# Designing a minibinder against a Bbp16 family capsid cement protein

The target is a Bbp16 family capsid cement protein, or possibly one domain of it.

Target sequence: MAILDNELTFSNAQAVTATAVSTNVVDLGVDRDIGVGEPVYLAVQVGTAFAGLTSLTVTLQTSDDNNTFTDLFSSGAIALADLTAGAQPVRAVVPSKTGRYLRVKYTVEGDGTAGTVTASLLLGPSGYRAYPSGIPVPYFSAS

Starting binder: DRALLMPAALNAATANEPEVYKSFYKQLKRMLKEEGMSPEELLEFIEEFKEKVKDDPSENVKNIIKIMYKAYKELAQ

Here is the predicted structure of the unmutated complex.
Amino acid sequence: MAILDNELTFSNAQAVTATAVSTNVVDLGVDRDIGVGEPVYLAVQVGTAFAGLTSLTVTLQTSDDNNTFTDLFSSGAIALADLTAGAQPVRAVVPSKTGRYLRVKYTVEGDGTAGTVTASLLLGPSGYRAYPSGIPVPYFSAS
Amino acid sequence: DRALLMPAALNAATANEPEVYKSFYKQLKRMLKEEGMSPEELLEFIEEFKEKVKDDPSENVKNIIKIMYKAYKELAQ
């Protein structure tokens, strides 16, 4: 089942021209093993193509107190050439043991002038599906 | 564009990371030079930011405010 709602979304067309963190922190409620049963993926998609930067590094971070975050994994440097509109430069399994809070850090090398990302947690091998709950407009399908 | 500066300031305030503070300062100075913001306009922005975060006593917020005043002092020379 793909879960696609505000509580699982890190960034919704967030402009990233300099090193920053995701606008939203995902709160899992308790320290829990979110990988039991179905894989959970971090999915990052480019909306507006990036420009001006040399590379973008995407790092998933976790915290127990929503103040001090540590790294879970990093994409490594993603070259500008791979950051075109509609690209999906990151789709990675989230480690099963995390702290209560998750966020994404976007590390920019160089001087960015354009680029947006949409980032979320997705459930299952397909990685992305519109969530059928009471949300009238899916965050990711508005392109 | 001044509209992008408020989201950047709020983002840096929540990040609690030296790399993001440094990035915000570089971004702030670059955007001010490219947009030609006057010292008076920067002060108005700083007061707007302070109003938005008035209930947040964190050191992160204080650091962002300090960074903006540092930029103001350099702009007003």

All structures and outcomes here are predictions, with no binding measurements behind them.

## Candidate 1

Four binder residues change: alanine 15 to asparagine, glutamate 17 to aspartate, methionine 37 to phenylalanine and lysine 52 to leucine. The result is a large predicted loss, with no reliable placement on the target. Ala15, in helix 1, had rested against target Val21 and hydrogen-bonded through its backbone to target Arg103, while Glu17, in the following loop, held target Gln61, Arg103 and Lys105. Positions 37 and 52 had no stable contacts. Asparagine may crowd position 15, but no substitution can be singled out.

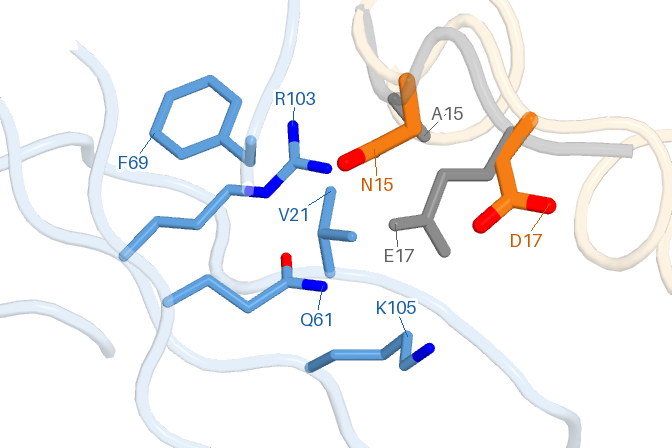
Glutamate 17 to aspartate and alanine 15 to asparagine, overlaid on the earlier pose near target Val21, Arg103 and Lys105, with old side chains gray, new ones orange and target residues blue. The close-ups each come from a single predicted structure, whose polar contacts are dashed; the discussion ignores those that don't recur across predictions.

## Candidate 2

Glutamate 17 to leucine comes with arginine 30 to valine in helix 2. Computed binding goes down sharply, and the pose becomes uncertain. Glu17 had formed salt bridges with target Arg103 and Lys105, and Arg30 with target Asp111. Hydrocarbon side chains can supply neither pairing.

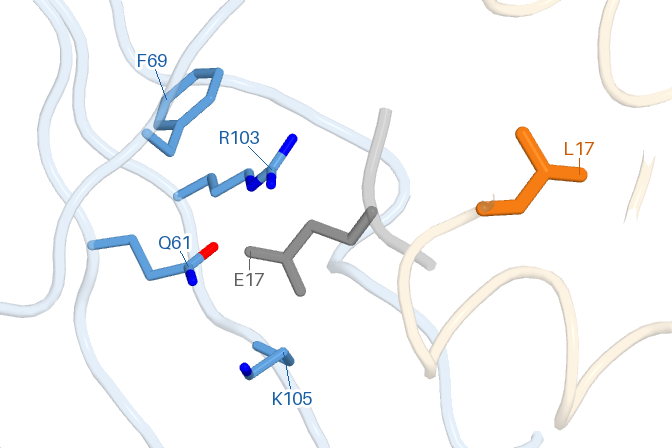
Glutamate 17 to leucine, overlaid on the earlier pose near target Gln61, Arg103 and Lys105.

## Candidate 3

Glutamate 17 to aspartate returns, now with alanine 76 to leucine in helix 4. The modelled interface improves, making this the best design so far. The shorter acid gives up target Gln61 and Arg103 but keeps its salt bridge to Lys105 and now lies against that side chain. Position 76 has no lasting contact either way, so a snugger fit at 17 is the likelier explanation, though the two are not tested separately.

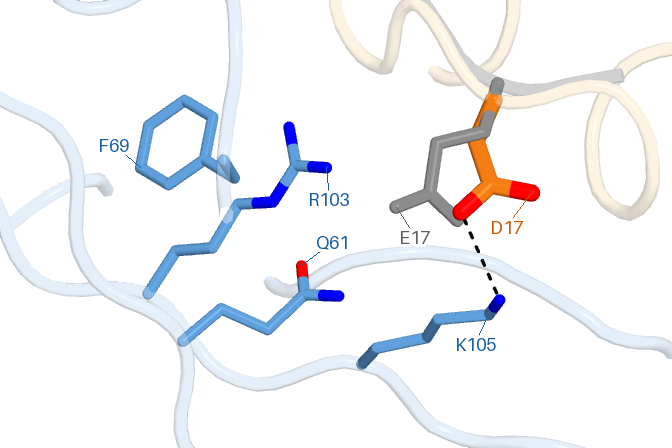
Glutamate 17 to aspartate near target Gln61, Arg103 and Lys105.

## Candidate 4

This candidate combines asparagine 16 to leucine, glutamate 19 to leucine, lysine 26 to phenylalanine and arginine 30 to phenylalanine. It is predicted to bind far more weakly and finds no dependable pose. Loop residue Asn16 had hydrogen-bonded to the backbone of target Asn67. In helix 2, Glu19 and Lys26 had paired with target Lys105 and Asp111 respectively, while Arg30 only grazed Asp111 and Gly112. Hydrophobic replacements probably leave these polar partners unsatisfied.

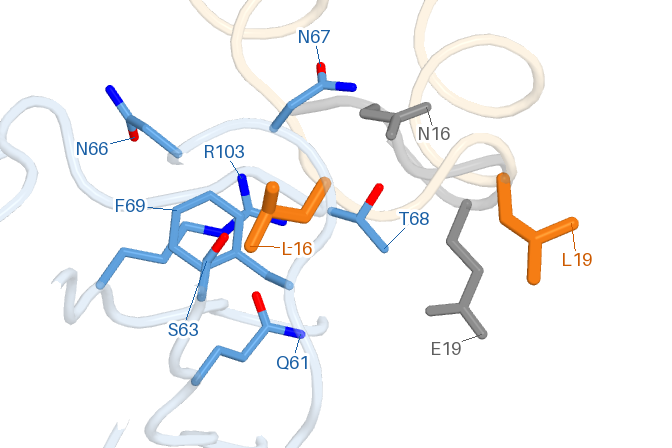
Glutamate 19 to leucine and asparagine 16 to leucine, overlaid on the earlier pose near target Asn67, Thr68 and Arg103.

## Candidate 5

Tyrosine 21 to glutamate, alone in helix 2, gives a predicted gain and joins the best design so far. Neither side chain holds a contact with the target, so the contacts do not explain the benefit.

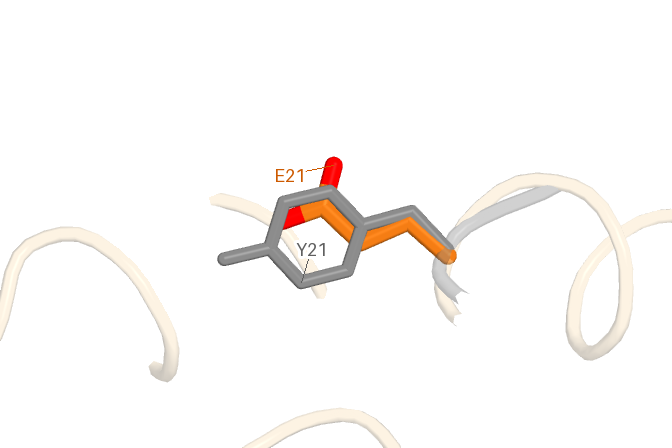
Tyrosine 21 to glutamate, with no target residue close enough to draw.

## Candidate 6

Next come asparagine 11 to serine, alanine 15 to arginine, glutamate 19 to methionine and arginine 30 to lysine. The modelled interface deteriorates badly, leaving no trustworthy pose. Asn11, in helix 1, had lain against target Ala20 and Val21 and hydrogen-bonded to the Val21 backbone, which serine may not reach. Arg15 would bring bulk and like charge toward target Arg103, and Met19 cannot form the bridge to Lys105. Lys30 at least retains the charge that paired with target Asp111.

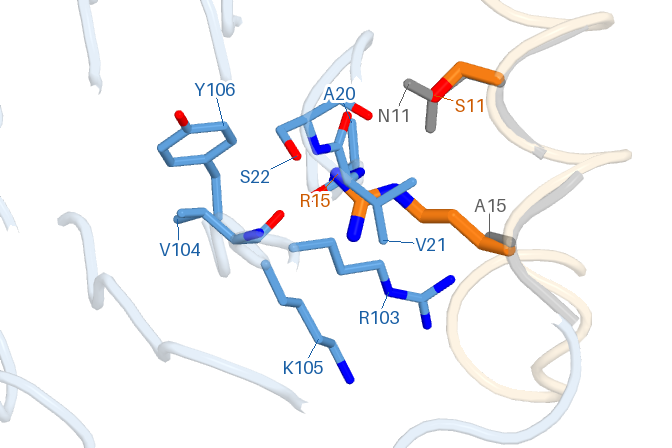
Alanine 15 to arginine and asparagine 11 to serine, overlaid on the earlier pose near target Ala20, Val21 and Arg103.

## Candidate 7

On its own, glutamate 19 to tyrosine is predicted to be severely damaging. Glu19 both leaned on target Lys105 and formed a salt bridge with it, whereas tyrosine merely brushes Lys105 and Thr19. This suggests that the acid matters, and that a larger neutral ring cannot replace it.

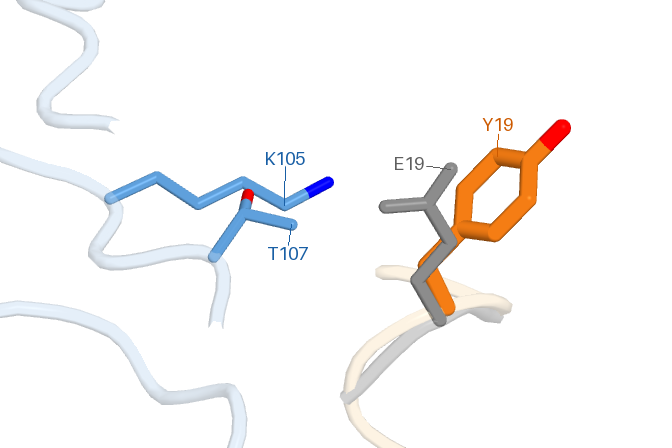
Glutamate 19 to tyrosine near target Lys105 and Thr107.

## Candidate 8

With aspartate 17 to leucine and glutamine 27 to arginine, computed binding falls steeply and no pose is convincing. Leucine removes the charge facing target Lys105. Gln27, in helix 2, had sat against target Ala18, where arginine might also fit poorly.

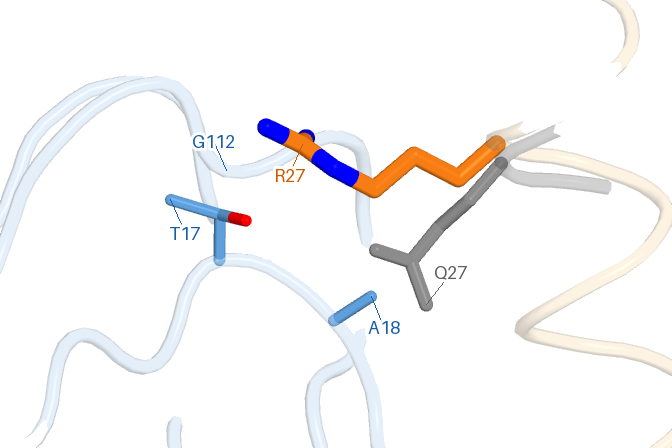
Glutamine 27 to arginine, overlaid on the earlier pose near target Thr17, Ala18 and Gly112.

## Candidate 9

Leucine 4 to asparagine, early in helix 1, is predicted to be tolerated, with essentially no change, and is not kept. Leucine only skimmed target Ala15, and asparagine makes no persistent contact. This edge position apparently contributes little.

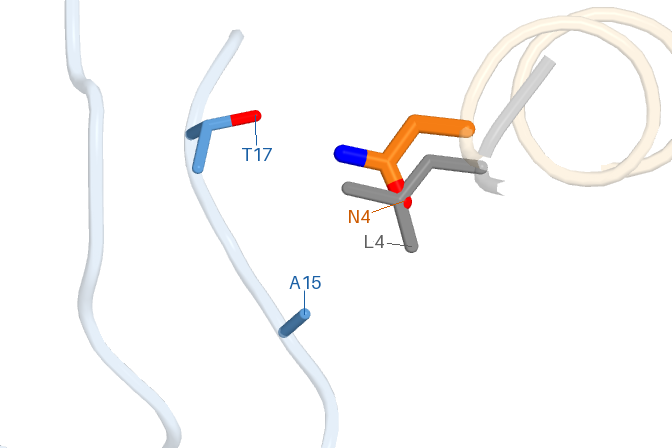
Leucine 4 to asparagine near target Ala15 and Thr17.

## Candidate 10

Asparagine 16 to threonine and serine 23 to glutamine together bring a large predicted loss. Thr16 still hydrogen-bonds to target Asn67, though no longer to its backbone. Ser23, in helix 2, had nestled against target Thr19 and hydrogen-bonded to its backbone; glutamine scarcely meets Ala18 and Thr19. Binder Val20 gains contact with target Thr19, while binder Glu19 stops lying against Lys105. The longer side chain may shift the helix.

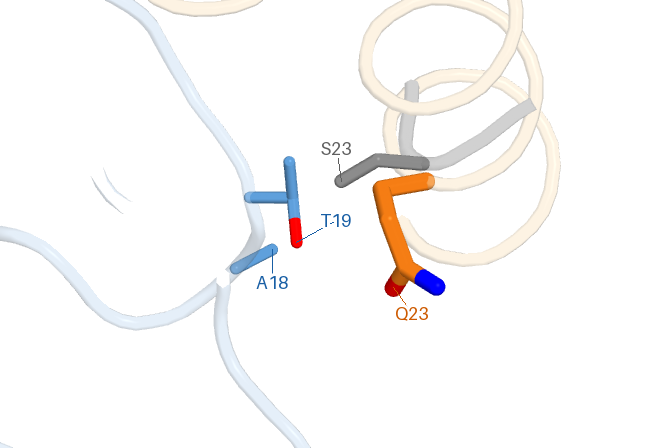
Serine 23 to glutamine near target Ala18 and Thr19.

## Candidate 11

The substitutions are leucine 4 to alanine, valine 20 to isoleucine, lysine 52 to leucine and leucine 76 to alanine. Computed binding goes down. In helix 2, Ile20 extends valine's contact with target Ala20 to Thr19 and Val21. However, binder Ser23 loses its close fit against target Thr19, and binder Glu19 rests on Thr19 instead of Lys105. The extra bulk may displace these neighbours, although the other three substitutions, none holding a contact, could contribute.

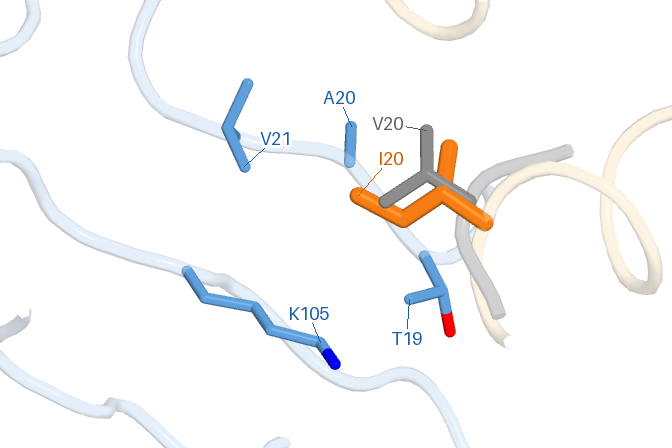
Valine 20 to isoleucine near target Thr19, Ala20, Val21 and Lys105.

## Candidate 12

Here we have asparagine 11 to phenylalanine, alanine 15 to tyrosine, valine 20 to tryptophan and serine 23 to valine. The design is predicted to bind much more weakly, without a credible pose. All four original residues fitted against the target loop from Thr19 to Val21. Three rings probably overfill that space, and the side-chain hydrogen bonds from 11 and 23 are no longer possible.

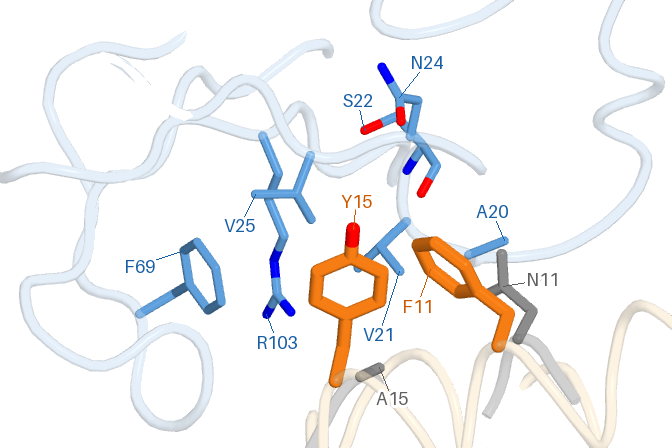
Asparagine 11 to phenylalanine and alanine 15 to tyrosine, overlaid on the earlier pose near target Ala20, Val21 and Arg103.

## Candidate 13

A single substitution, aspartate 17 to tyrosine, causes a large predicted loss and leaves the placement unresolved. The salt bridge to target Lys105 cannot form. Taken with the leucine variants, this suggests that the position needs an acid, though the ring's bulk may also hurt.

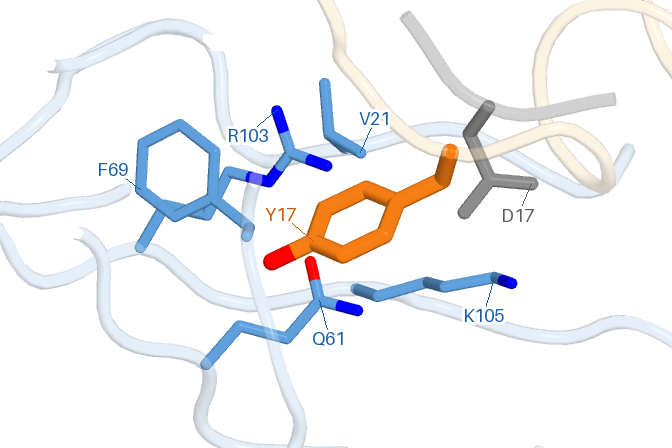
Aspartate 17 to tyrosine, overlaid on the earlier pose near target Gln61, Arg103 and Lys105.

## Candidate 14

Alanine 15 to glycine with serine 23 to alanine is predicted to be damaging. Gly15 keeps the backbone hydrogen bond to target Arg103 but lacks the methyl that met Val21. Ala23 still touches target Thr19 but has no hydroxyl for its backbone. Binder Val20 gains contact with Thr19, apparently too little to compensate.

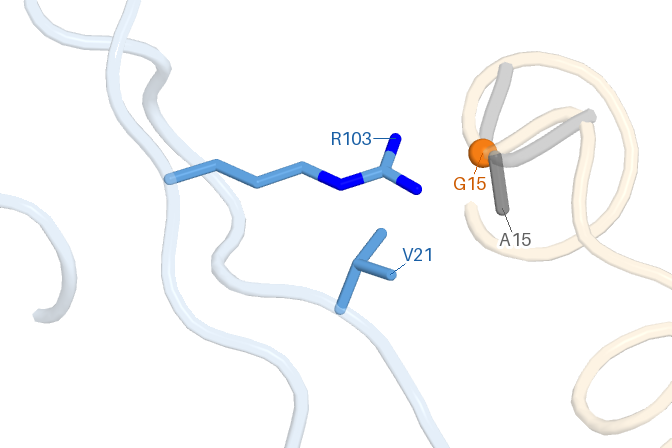
Alanine 15 to glycine near target Val21 and Arg103.

## Candidate 15

After valine 20 to alanine and serine 23 to histidine, the modelled interface deteriorates greatly and the pose is in doubt. Trimming valine probably reduces contact with target Ala20, while histidine may be too large for serine's place against target Thr19.

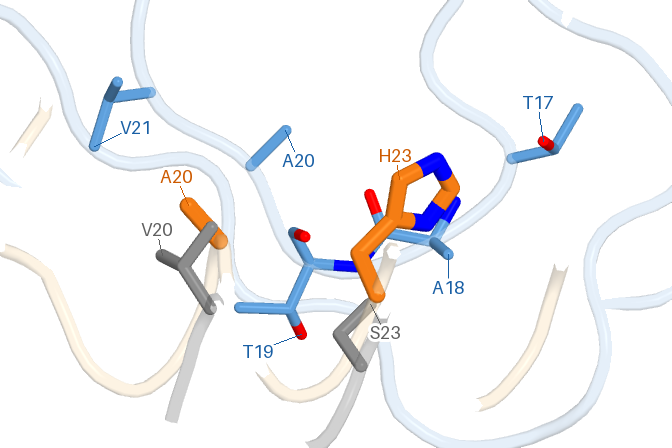
Serine 23 to histidine and valine 20 to alanine, overlaid on the earlier pose near target Ala18, Thr19 and Ala20.

## Candidate 16

Glutamate 19 to aspartate accompanies serine 23 to leucine, arginine 30 to asparagine and asparagine 60 to histidine. Computed binding drops heavily, with no settled pose. Asp19 keeps its charge but may fall short of target Lys105. Leu23 cannot reproduce the hydrogen bond to target Thr19, nor Asn30 the salt bridge to Asp111. Asn60, in helix 4, had only glanced off target Asn67.

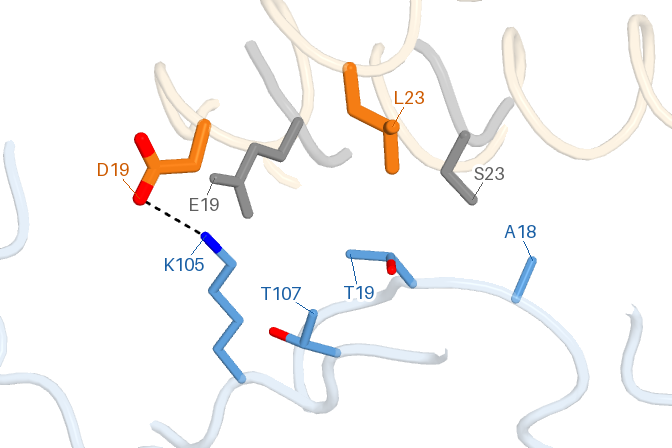
Glutamate 19 to aspartate and serine 23 to leucine near target Ala18, Thr19 and Lys105.

## Candidate 17

Toward the amino terminus, aspartate 1 to serine, leucine 4 to asparagine, proline 7 to asparagine and threonine 14 to arginine are combined. The set is predicted to be advantageous and is carried into the best design so far. The contacts offer little explanation: Ser1, Asn4 and Asn7 hold none, and Arg14 grazes target Thr23 as well as Arg103, which threonine already skimmed. Removing proline might steady helix 1. Only Asn4 has been tried alone, and it made no real difference.

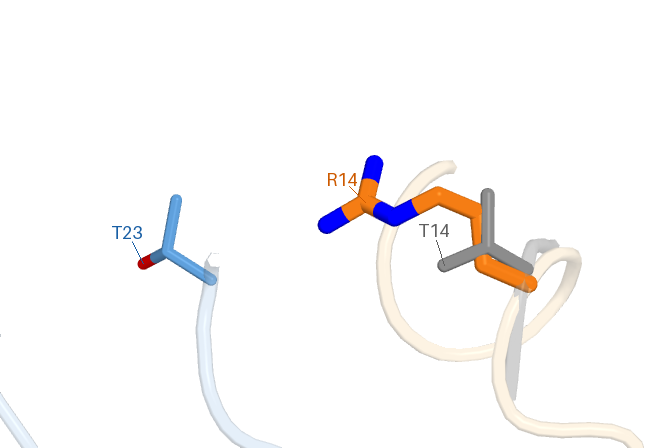
Threonine 14 to arginine near target Thr23.

## Candidate 18

Asparagine 11 to aspartate, alanine 15 to methionine, glutamate 19 to methionine and lysine 26 to arginine produce a large predicted loss and no reliable pose. Aspartate lacks the amide donor that probably bonded to the backbone of target Val21, and Met15 may crowd that same valine. Met19 forfeits the bridge to target Lys105, while Arg26 could in principle still pair with Asp111.

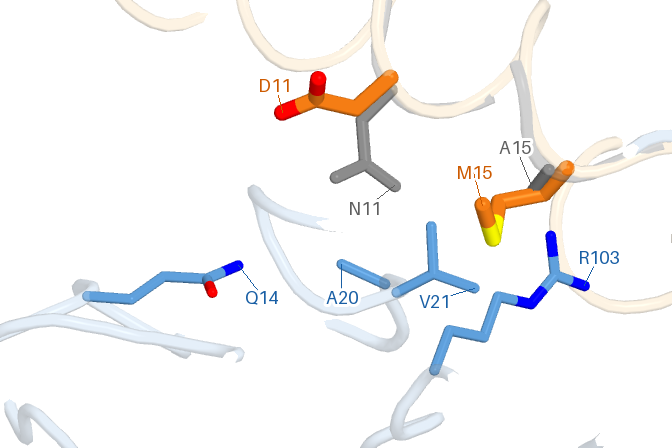
Alanine 15 to methionine and asparagine 11 to aspartate, overlaid on the earlier pose near target Ala20, Val21 and Arg103.

## Candidate 19

Aspartate 17 to tryptophan plus arginine 30 to tyrosine is predicted to be highly damaging, and the binder has no clear placement. Neutral rings replace the salt-bridge partners of target Lys105 and Asp111, probably removing charge complementarity at both ends of the site.

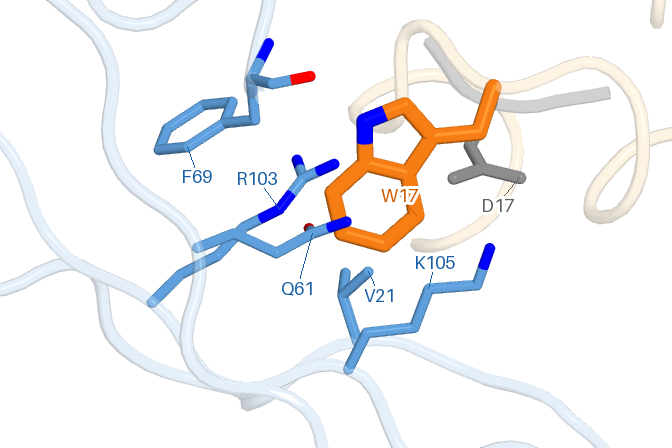
Aspartate 17 to tryptophan, overlaid on the earlier pose near target Gln61, Arg103 and Lys105.

## The overall best design

Candidate 17 is the best overall, predicted to bind far more tightly than the starting design, with a confidently modelled interface. It carries Asp17 and Leu76 from candidate 3, Glu21 from candidate 5, and its own Ser1, Asn4, Asn7 and Arg14.

Final binder: SRANLMNAALNAARANDPEVEKSFYKQLKRMLKEEGMSPEELLEFIEEFKEKVKDDPSENVKNIIKIMYKAYKELLQ

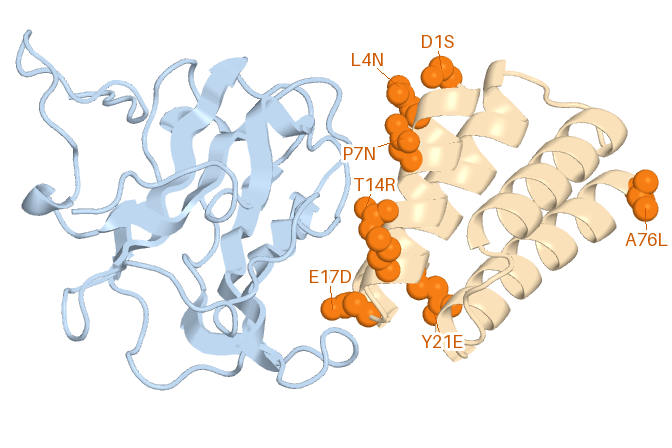
The whole final complex, with the target pale blue, the binder pale orange and side chains that differ from the start as orange spheres.

## What this target wants

The predictions favor two acids facing target Lys105, aspartate at binder position 17 and glutamate at 19. This is the firmest lesson, since tyrosine alone at either position brings a large predicted loss. They also favor keeping Lys26 and Arg30 opposite target Asp111, although those change only in combinations.

Along the target loop from Ala18 to Val21, the models prefer a close fit from the binder's Asn11, Ala15, Val20, Ser23 and Gln27. Hydrogen bonds involving backbone hold this arrangement: Asn11 to target Val21, Ser23 to Thr19, Ala15 to Arg103 and Asn16 to Asn67. These preferences, too, rest on grouped substitutions.

The predictions argue against swapping the charged residues for hydrophobic ones, removing the hydrogen-bonding groups, or enlarging positions 15, 20 and 23. They favor preserving this compact, largely polar contact surface while exploring positions outside it, as with Glu21.